Interviewer: The target is a YlxR domain-containing protein from Bacillota, possibly just one domain of it: MENKSGQGKEKRIPERQCLGCNRHRPKREMLRVVRGPDGSISLDFTGKKSGRGAYVCPERKCLQKARKSRRIENNLGCSIPEQVYDEMESELQAYEDRGTGNERAE

The starting binder is a nanobody, numbered sequentially along its chain: EVQLVESGGGLVQPGGSLRLSCTASGMTSRILVMGWYRQAPGNQRELAATISFRGFTDYADSVKGRFTISRDKNTVYLQMNSLKPEDTAVYYCHLVRLIGGGTTKDYWGQGTQVTVSS

Here is the predicted structure of the unmutated complex.
């Protein structure tokens, strides 16, 4: 018996597959990796950036898995330098730390 | 382990307002969603409001326009205006966090009673 009544709302919300863990989640719960019009690659926490997007769960492990598998590059149709991946992983970690406030033990 | 501490419940007349708050402590990294569920006697627990890590909000139809969810760091708030007797329930803070590899874990508060007397 399906006990999650809120599941109906999730069915009406567009979902995206995480390129790291392969799970599907509502788009609003996913982190977007954007290939901008200028070819630059960056994280998009707000959804405002222009360009083609690939999605991962907002955790460093999922970005790392997607990086290792090259699925972000395949999805976006471009290569991504290692320095850009390093910067994205650092940015994601910093974003998590700011968002949690008193988190120190991570 | 995450602990959720709720406050702000109470007794209020119809048309009144209450503001619930819930502070998360412990292992609070990678919060995906925070929100409020409510349970009236004899009913199943139902969603009232959620807010995602990106700041997107969602509301049950029954509270839309009257309740506002917001979040500041590890604290989530529910501003409840124009309260009706039908809003009487135990309100539970809810938190979902990522614990690795896309796996999530749910955490629940002990609940705070909201009573709207007719």
């Amino acid at each position: 018996m399906e006990n999650k009544s809120g599941q109906g709302k999730e069915k009406r919300i567009p979902e995206r597959q995480c390129l790291g863990c392969n799970r599907h989640r509502p788009k609003r719960e996913m982190l977007r990796v954007v290939r901008g019009p200028d070819g630059s690659i960056s994280l998009d926490f707000t959804g405002k950036k222009s360009g083609r997007g690939a999605y991962v769960c907002p955790e460093r492990k999922c970005l790392q898995k997607a990086r290792k598998s090259r699925r972000i590059e395949n999805n976006l149709g471009c290569s991504i330098p290692e320095q850009v991946y390093d910067e994205m992983e650092s940015e994601l970690q910093a974003y998590e730390d700011r968002g949690t406030g008193n988190e120190r033990a991570e | 382990e995450v602990q959720l501490v709720e406050s702000g419940g109470g007794l209020v007349q119809p048309g009144g307002s209450l503001r619930l708050s819930c502070t998360a402590s412990g292992m609070t990294s990678r919060i995906l969603v925070m929100g409020w569920y409510r349970q009236a006697p004899g009913n199943q627990r139902e969603l009232a409001a959620t807010i995602s890590f990106r700041g997107f909000t969602d509301y049950a139809d029954s509270v839309k326009g009257r309740f506002t969810i917001s979040r500041d760091k590890n604290t989530v708030y529910l501003q409840m205006n124009s309260l009706k007797p039908e809003d009487t329930a135990v309100y539970y803070c809810h938190l979902v966090r990522l614990i690795g590899g896309g796996t999530t874990k749910d955490y629940w508060g002990q609940g705070t009673q909201v009573t709207v007397s007719s």

Where do they meet?

Designer: The nanobody's CDR1 lies against target E29, P58, E59 and E96. CDR2 covers target K27 to M30, F45, P58 and Y95, while CDR3 reaches target R23, R25 and C57 to E59. Every structure and every verdict on binding here comes from computation, with no experiment behind it.

Interviewer: Each mutant is built on the best design so far, the incumbent, and compared with it. What happens with the binder edits Y59->E and G100->N?

Designer: Binder Y59, in CDR2, has no lasting contact, while G100, in CDR3, hydrogen-bonds through its backbone to target E59. Predicted binding is far weaker, and no reliable pose emerges. The loop may need glycine's flexibility, though either edit could be responsible.

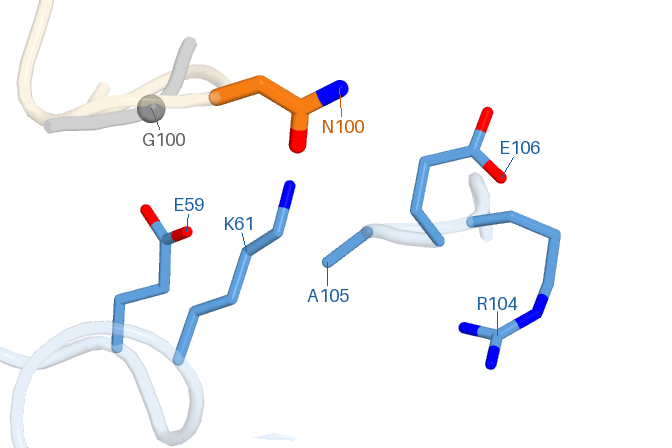
G100->N near target E59 and K61, with the old side chain gray, the new one orange and target residues blue. The close-ups each come from a single predicted structure, whose polar contacts are dashed; a bond that most other predictions lack is treated as absent in the text.

Interviewer: What about F56->P with I99->V?

Designer: F56, in CDR2, rests against target R28, and I99, in CDR3, only grazes target E59. The pair is predicted to be very damaging, leaving the placement uncertain. Proline restricts the backbone and removes its amide hydrogen, which might distort CDR2.

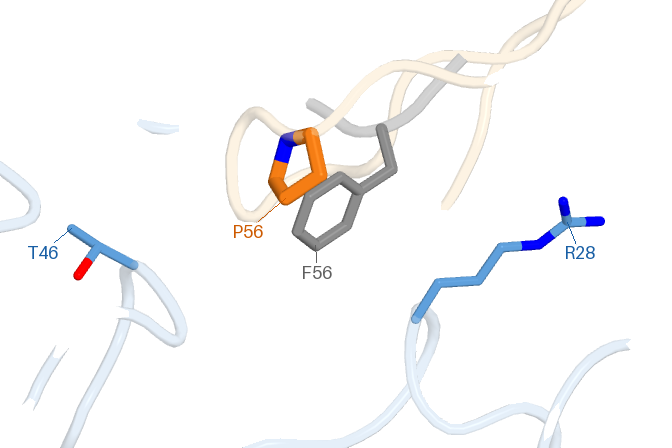
F56->P beside target R28 and T46.

Interviewer: And L98->E with G100->I?

Designer: L98, in CDR3, lies against target C57, P58 and E59, and G100 bonds to that same glutamate. This is a large predicted loss, with no dependable pose. Plausibly the new carboxylate is repelled by target E59, or branched isoleucine cannot follow glycine's turn.

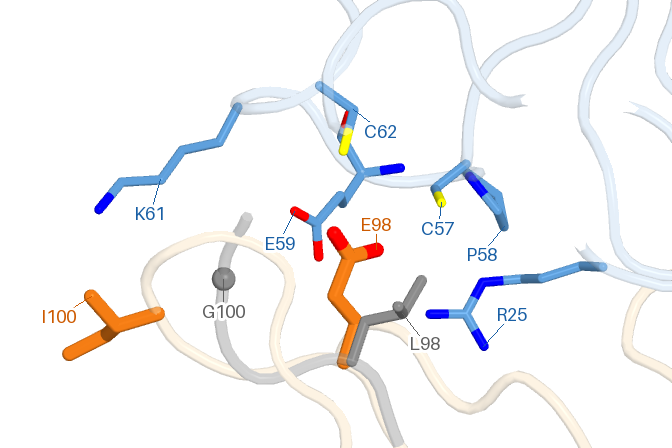
L98->E and G100->I, overlaid on the incumbent's pose, near target C57, P58 and E59.

Interviewer: How do L32->Y and R54->G fare?

Designer: L32, in CDR1, contacts target E29 and P58. R54, in CDR2, leans on target R28 and hydrogen-bonds to the backbone of K27, M30 and F45. The mutant is far inferior by the score and has no clear pose. Tyrosine may crowd its spot, while glycine leaves no side chain to meet the target.

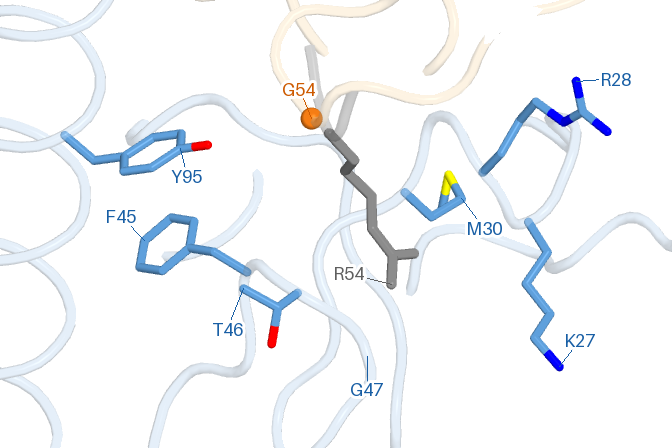
R54->G, overlaid on the incumbent's pose, among target K27, R28, M30 and F45.

Interviewer: Suppose we make G100->R and G101->D?

Designer: Both CDR3 glycines offer backbone hydrogen bonds to target E59. The edits are predicted to impair binding severely, and the complex is left unresolved. Arginine might seem a match for glutamate, but the aspartate brings a like charge, and both reduce the loop's freedom.

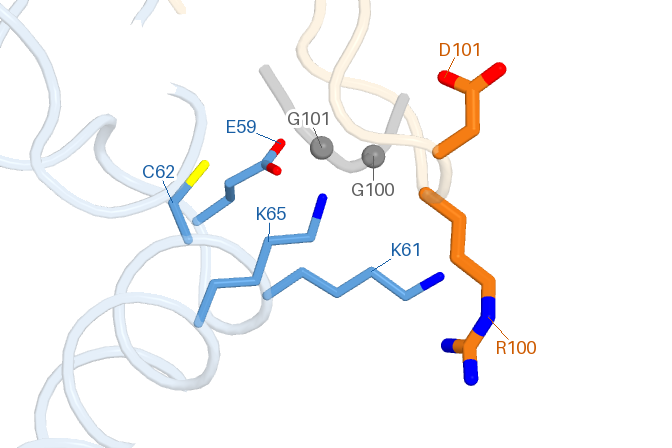
G100->R and G101->D, overlaid on the incumbent's pose, near target E59, K61 and K65.

Interviewer: What does F56->I do alone?

Designer: It replaces the aromatic ring against target R28 with a smaller, branched hydrocarbon. Predicted binding is stronger, and this mutant becomes the incumbent. Isoleucine still rests on R28, and binder T28 gains a hydrogen bond to the backbone of target G101. The ring seems dispensable, though the local contacts do not explain the gain.

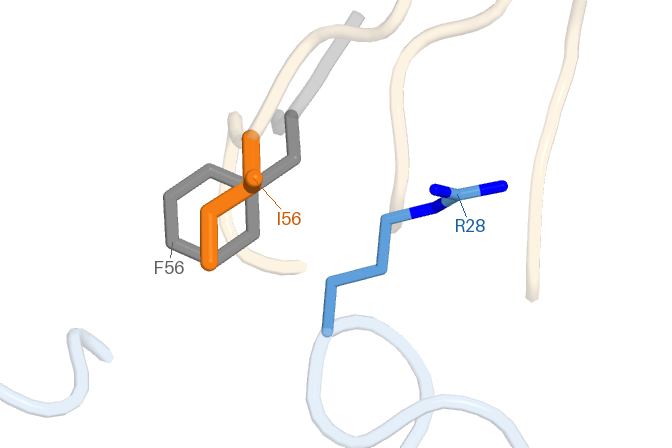
F56->I beside target R28.

Interviewer: With I56 carried forward, what about F53->T and D58->E?

Designer: Both are in CDR2. F53 nestles among target E29, M30, L31, P58 and Y95, with a backbone hydrogen bond to Y95. D58 now touches target R28 and forms a salt bridge with it. The predicted loss is large, and no trustworthy pose remains. Threonine probably cannot fill the ring's largely nonpolar berth, although the longer acid could also contribute.

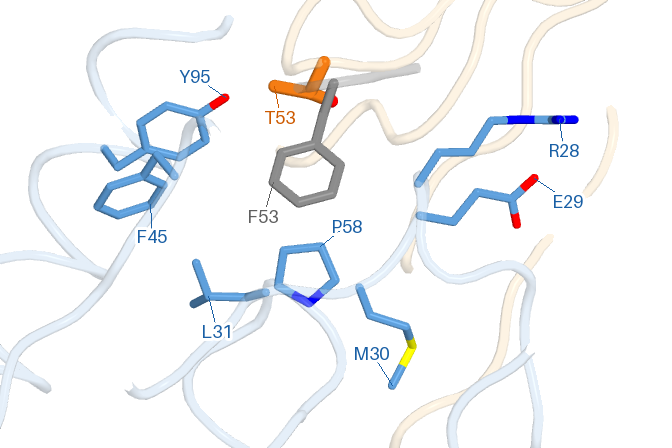
F53->T, overlaid on the incumbent's pose, among target M30, L31, P58 and Y95.

Interviewer: And G101->R by itself?

Designer: Binder G101 contacts target E59 through its backbone. The edit is predicted to be highly damaging, with no reliable pose. Even an attractive charge does not compensate, so glycine's small size or backbone freedom probably matters here.

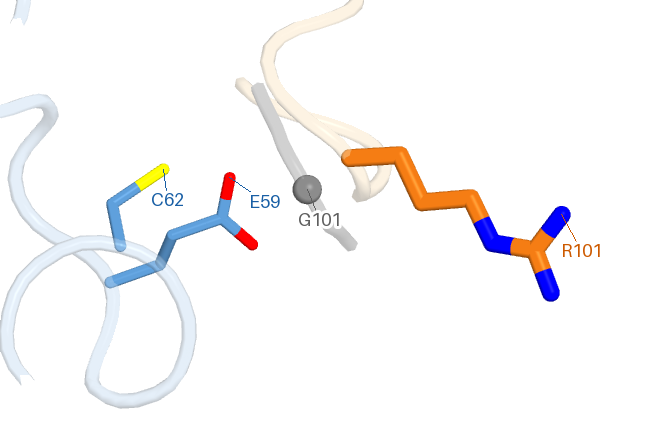
G101->R near target E59 and C62.

Interviewer: How about R97->N with G101->M?

Designer: R97, in CDR3, has no persistent contact, and G101 has its bond to target E59. Predicted binding is much weaker. N97 stays out of contact, while M101 makes backbone bonds to target R23 and E59 and touches K61. Binder V33 gains contact with target E29, and binder T50 bonds to target R28. However, L98 loses target C57 and G100 loses E59, suggesting that the loop rearranges at a cost.

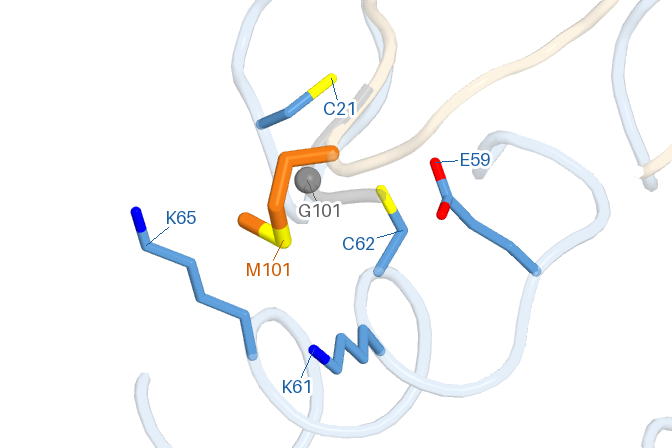
G101->M near target E59, K61 and C62.

Interviewer: What comes of L98->V and G102->D?

Designer: L98 covers target C57 to E59, and the backbone of G102, in CDR3, hydrogen-bonds to target R23, R25 and E59. The mutant is markedly inferior by the score, its placement uncertain. Valine may fall short of leucine's reach, and any side chain at 102 may disrupt that close backbone approach.

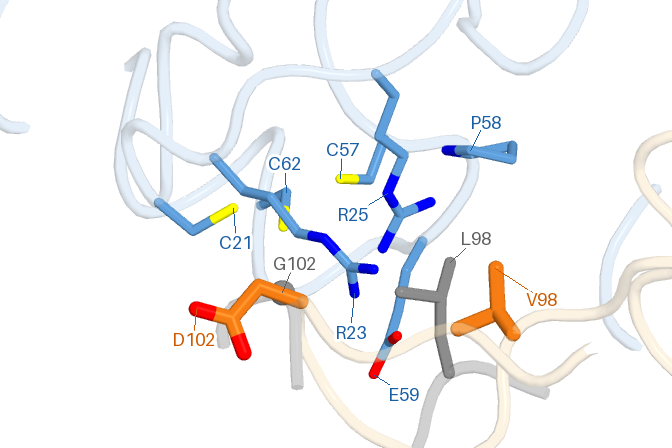
L98->V and G102->D near target R23, R25, P58 and E59.

Interviewer: And L32->W with G101->K?

Designer: In this incumbent, L32 touches target R25, E29 and P58, and G101 bonds to target E59. The edits are predicted to impair binding greatly, and no convincing pose appears. Tryptophan may be too bulky, but replacing G101 could suffice, as it does with arginine.

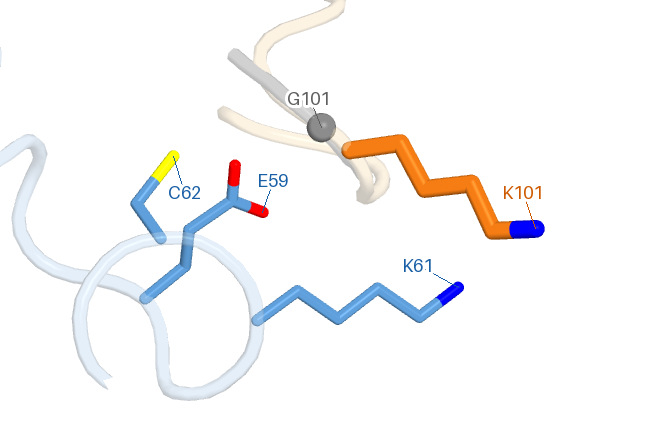
G101->K, overlaid on the incumbent's pose, near target E59 and K61.

Interviewer: What about D58->N and G102->V?

Designer: D58 pairs with target R28, and G102 bonds to target R23, R25 and E59. The result is a heavy predicted loss without a settled pose. Asparagine cannot keep the salt bridge, and valine may obstruct the backbone bonds. Their effects cannot be separated.

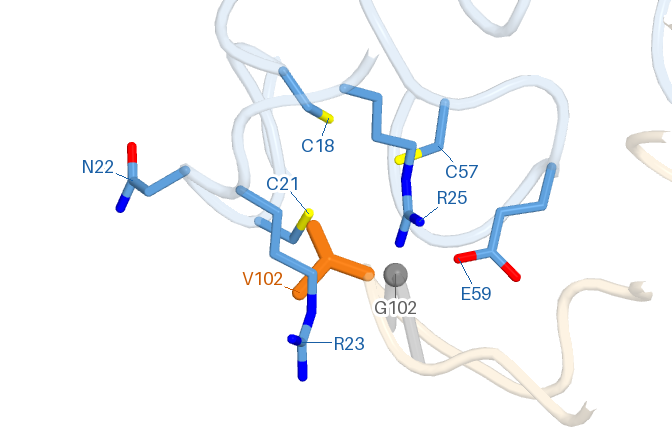
G102->V, overlaid on the incumbent's pose, near target R23, R25 and E59.

Interviewer: How do G55->A and I99->R compare?

Designer: G55, in CDR2, makes no regular contact, and I99 only brushes target E59. Predicted binding is weaker. Neither new residue finds a steady partner. Binder R30 loses target E96, L98 loses C57, and G100 loses its bond to E59. These positions may help shape the loops that do make contact.

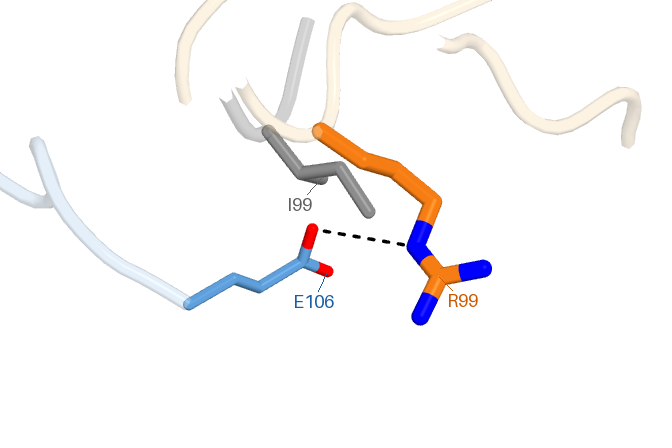
I99->R with target E106.

Interviewer: And T28->V with T103->K?

Designer: Binder T28, in CDR1, hydrogen-bonds to the backbone of target G101, and T103, in CDR3, to target R23. The pair is predicted to be tolerated, scoring about level, so the incumbent stays. Valine loses the contact, lysine puts a like charge near R23, and binder V33 gains contact with target E29. Neither threonine's bond appears essential.

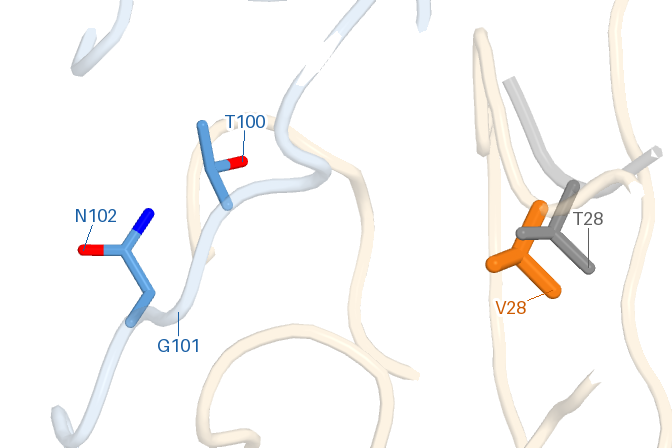
T28->V near target T100, G101 and N102.

Interviewer: What do R54->L and T104->S do?

Designer: R54 now leans on target R28 and bonds to the backbone of target K27 and T46. T104, in CDR3, just skims target R25. The mutant is superior by the score and becomes the incumbent. L54 settles against target F45, and S104 hydrogen-bonds to R25. Meanwhile F53 loses its bond to target Y95, L98 its contact with C57, and G100 its bond to E59. Leucine may suit the aromatic neighbor, and serine may place its hydroxyl better, but neither earns sole credit.

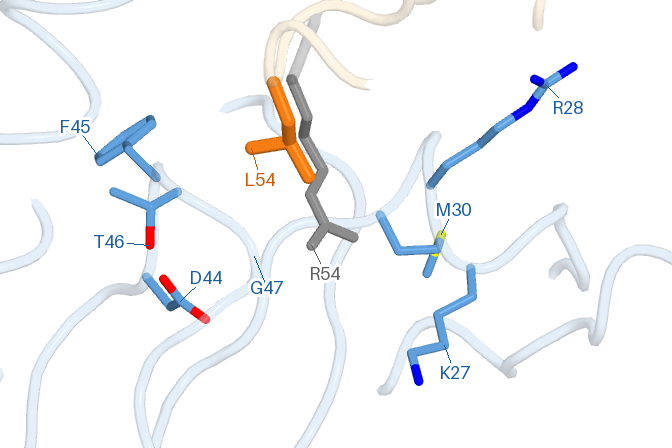
R54->L among target K27, R28, F45 and T46.

Interviewer: With L54 and S104 added, how does G101->R behave?

Designer: The glycine still has its backbone bond to target E59. In this setting the edit is a predicted loss. Arginine keeps that bond and adds no steady contact, so the contacts do not explain the drop. Strain in the loop is one possibility.

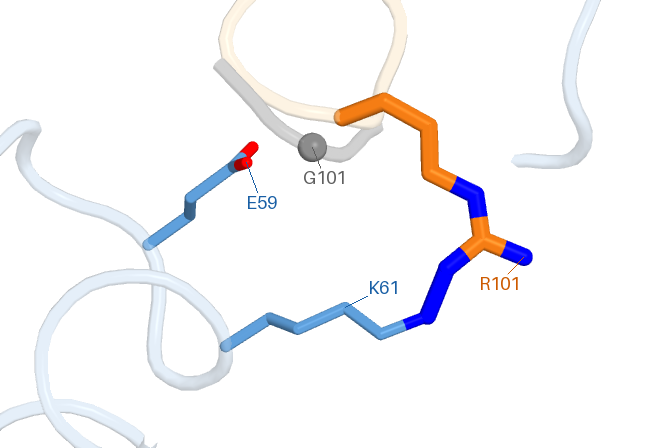
G101->R near target E59 and K61.

Interviewer: What about S52->N with T103->I?

Designer: S52, in CDR2, touches target R28 and hydrogen-bonds to its backbone, while T103 bonds to target R23. The edits are predicted to be advantageous, and both are carried forward. N52 keeps serine's contacts, and I103 lies against R23, perhaps along the nonpolar part of its side chain. The pose shifts, with binder R30, L32 and I56 losing their packing against target E96, R25 and R28, respectively. The gain could come from either edit or the overall fit.

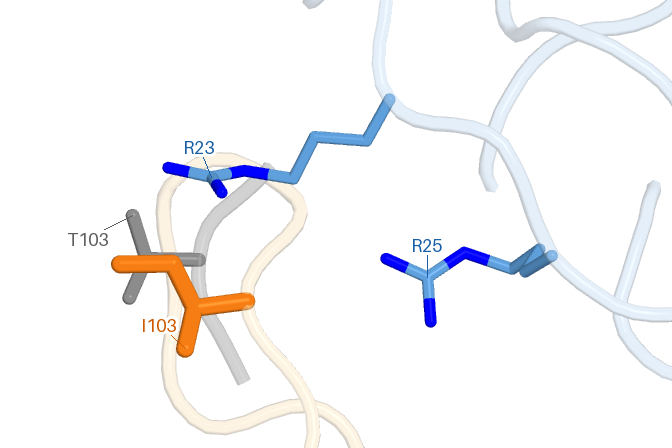
T103->I beside target R23 and R25.

Interviewer: And I56->D with I103->D?

Designer: I56 now only grazes target T46 and G47, and I103 rests on target R23. This mutant is inferior by the score. Yet D103 forms a salt bridge with R23, and D56 makes a backbone bond to target R28. Binder T50 and G101 also gain bonds, to R28 and R23 respectively. Perhaps stripping water from the acids costs more than these interactions repay.

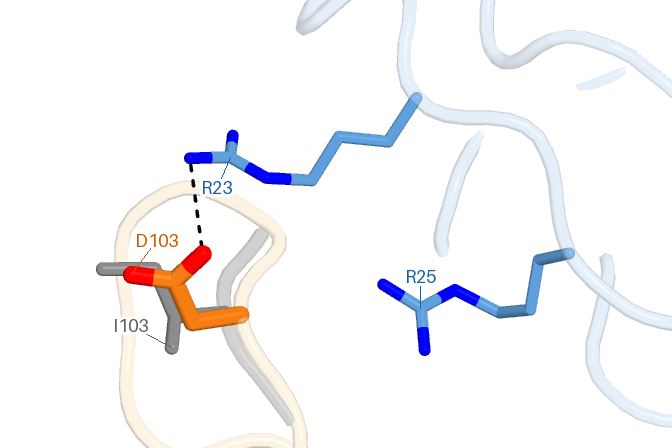
I103->D beside target R23 and R25.

Interviewer: What happens with S104->P?

Designer: S104 hydrogen-bonds to target R25. Predicted binding is far weaker. Proline touches R25 without that bond, and the pose shifts. Binder G101 and G102 lose their backbone bonds to target E59, and G102 also loses R25. The rigid ring probably pulls the glycine stretch out of position.

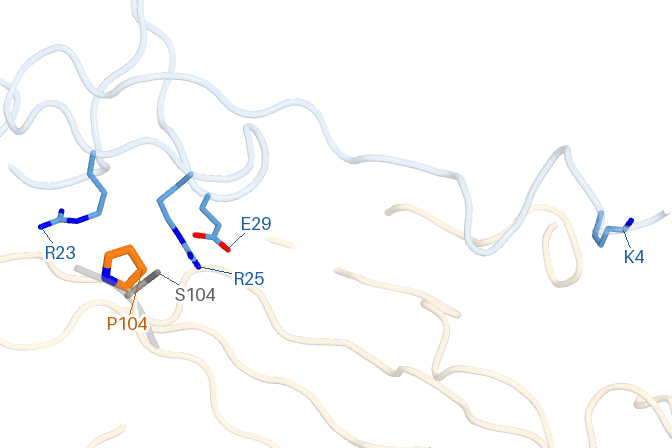
S104->P near target R23, R25 and E29.

Interviewer: Which design comes out best overall?

Designer: The one carrying S52->N, R54->L, F56->I, T103->I and T104->S. It is far superior to the start by the score, and its interface is predicted with confidence. Its sequence is: EVQLVESGGGLVQPGGSLRLSCTASGMTSRILVMGWYRQAPGNQRELAATINFLGITDYADSVKGRFTISRDKNTVYLQMNSLKPEDTAVYYCHLVRLIGGGISKDYWGQGTQVTVSS

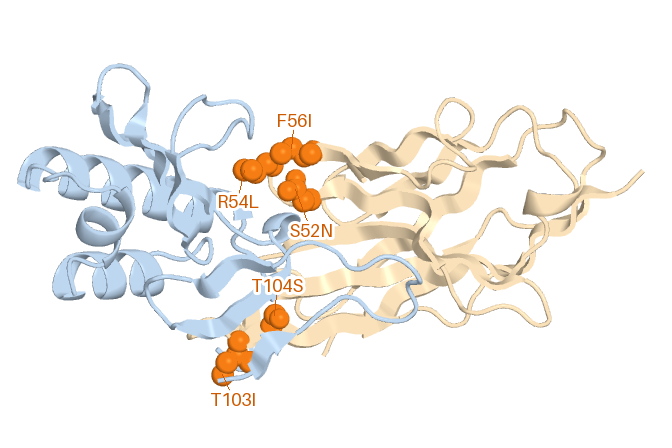
The final complex, with the target pale blue, the binder pale orange and side chains that differ from the start as orange spheres.

Interviewer: So what does this target want from a binder?

Designer: The predictions favor a glycine-rich CDR3 whose backbone can reach target R25 and E59. The clearest case is glycine at binder 101. Glycines at 100 and 102 also look worth keeping, though they change only in paired edits. Beside them, the favored design has nonpolar I103 against target R23 and a small hydroxyl side chain, S104, bonding to R25.

Nonpolar side chains carry much of the remaining modelled interface: binder F53 among target M30, L31, P58 and Y95, L54 against F45, and L32 and L98 around P58. Binder V33, T50 and N52 meet target R28, with N52 bonding to its backbone, and binder R30 forms salt bridges with target E59 and E96. Isoleucine is preferred to phenylalanine at binder 56.

The predictions disfavor replacing binder G101 or putting proline at 104. Paired edits also caution against large aromatics at 32, shrinking F53, and replacing D58 or L98. Adding charges simply to complement the target brings no predicted gain here, even when a salt bridge forms.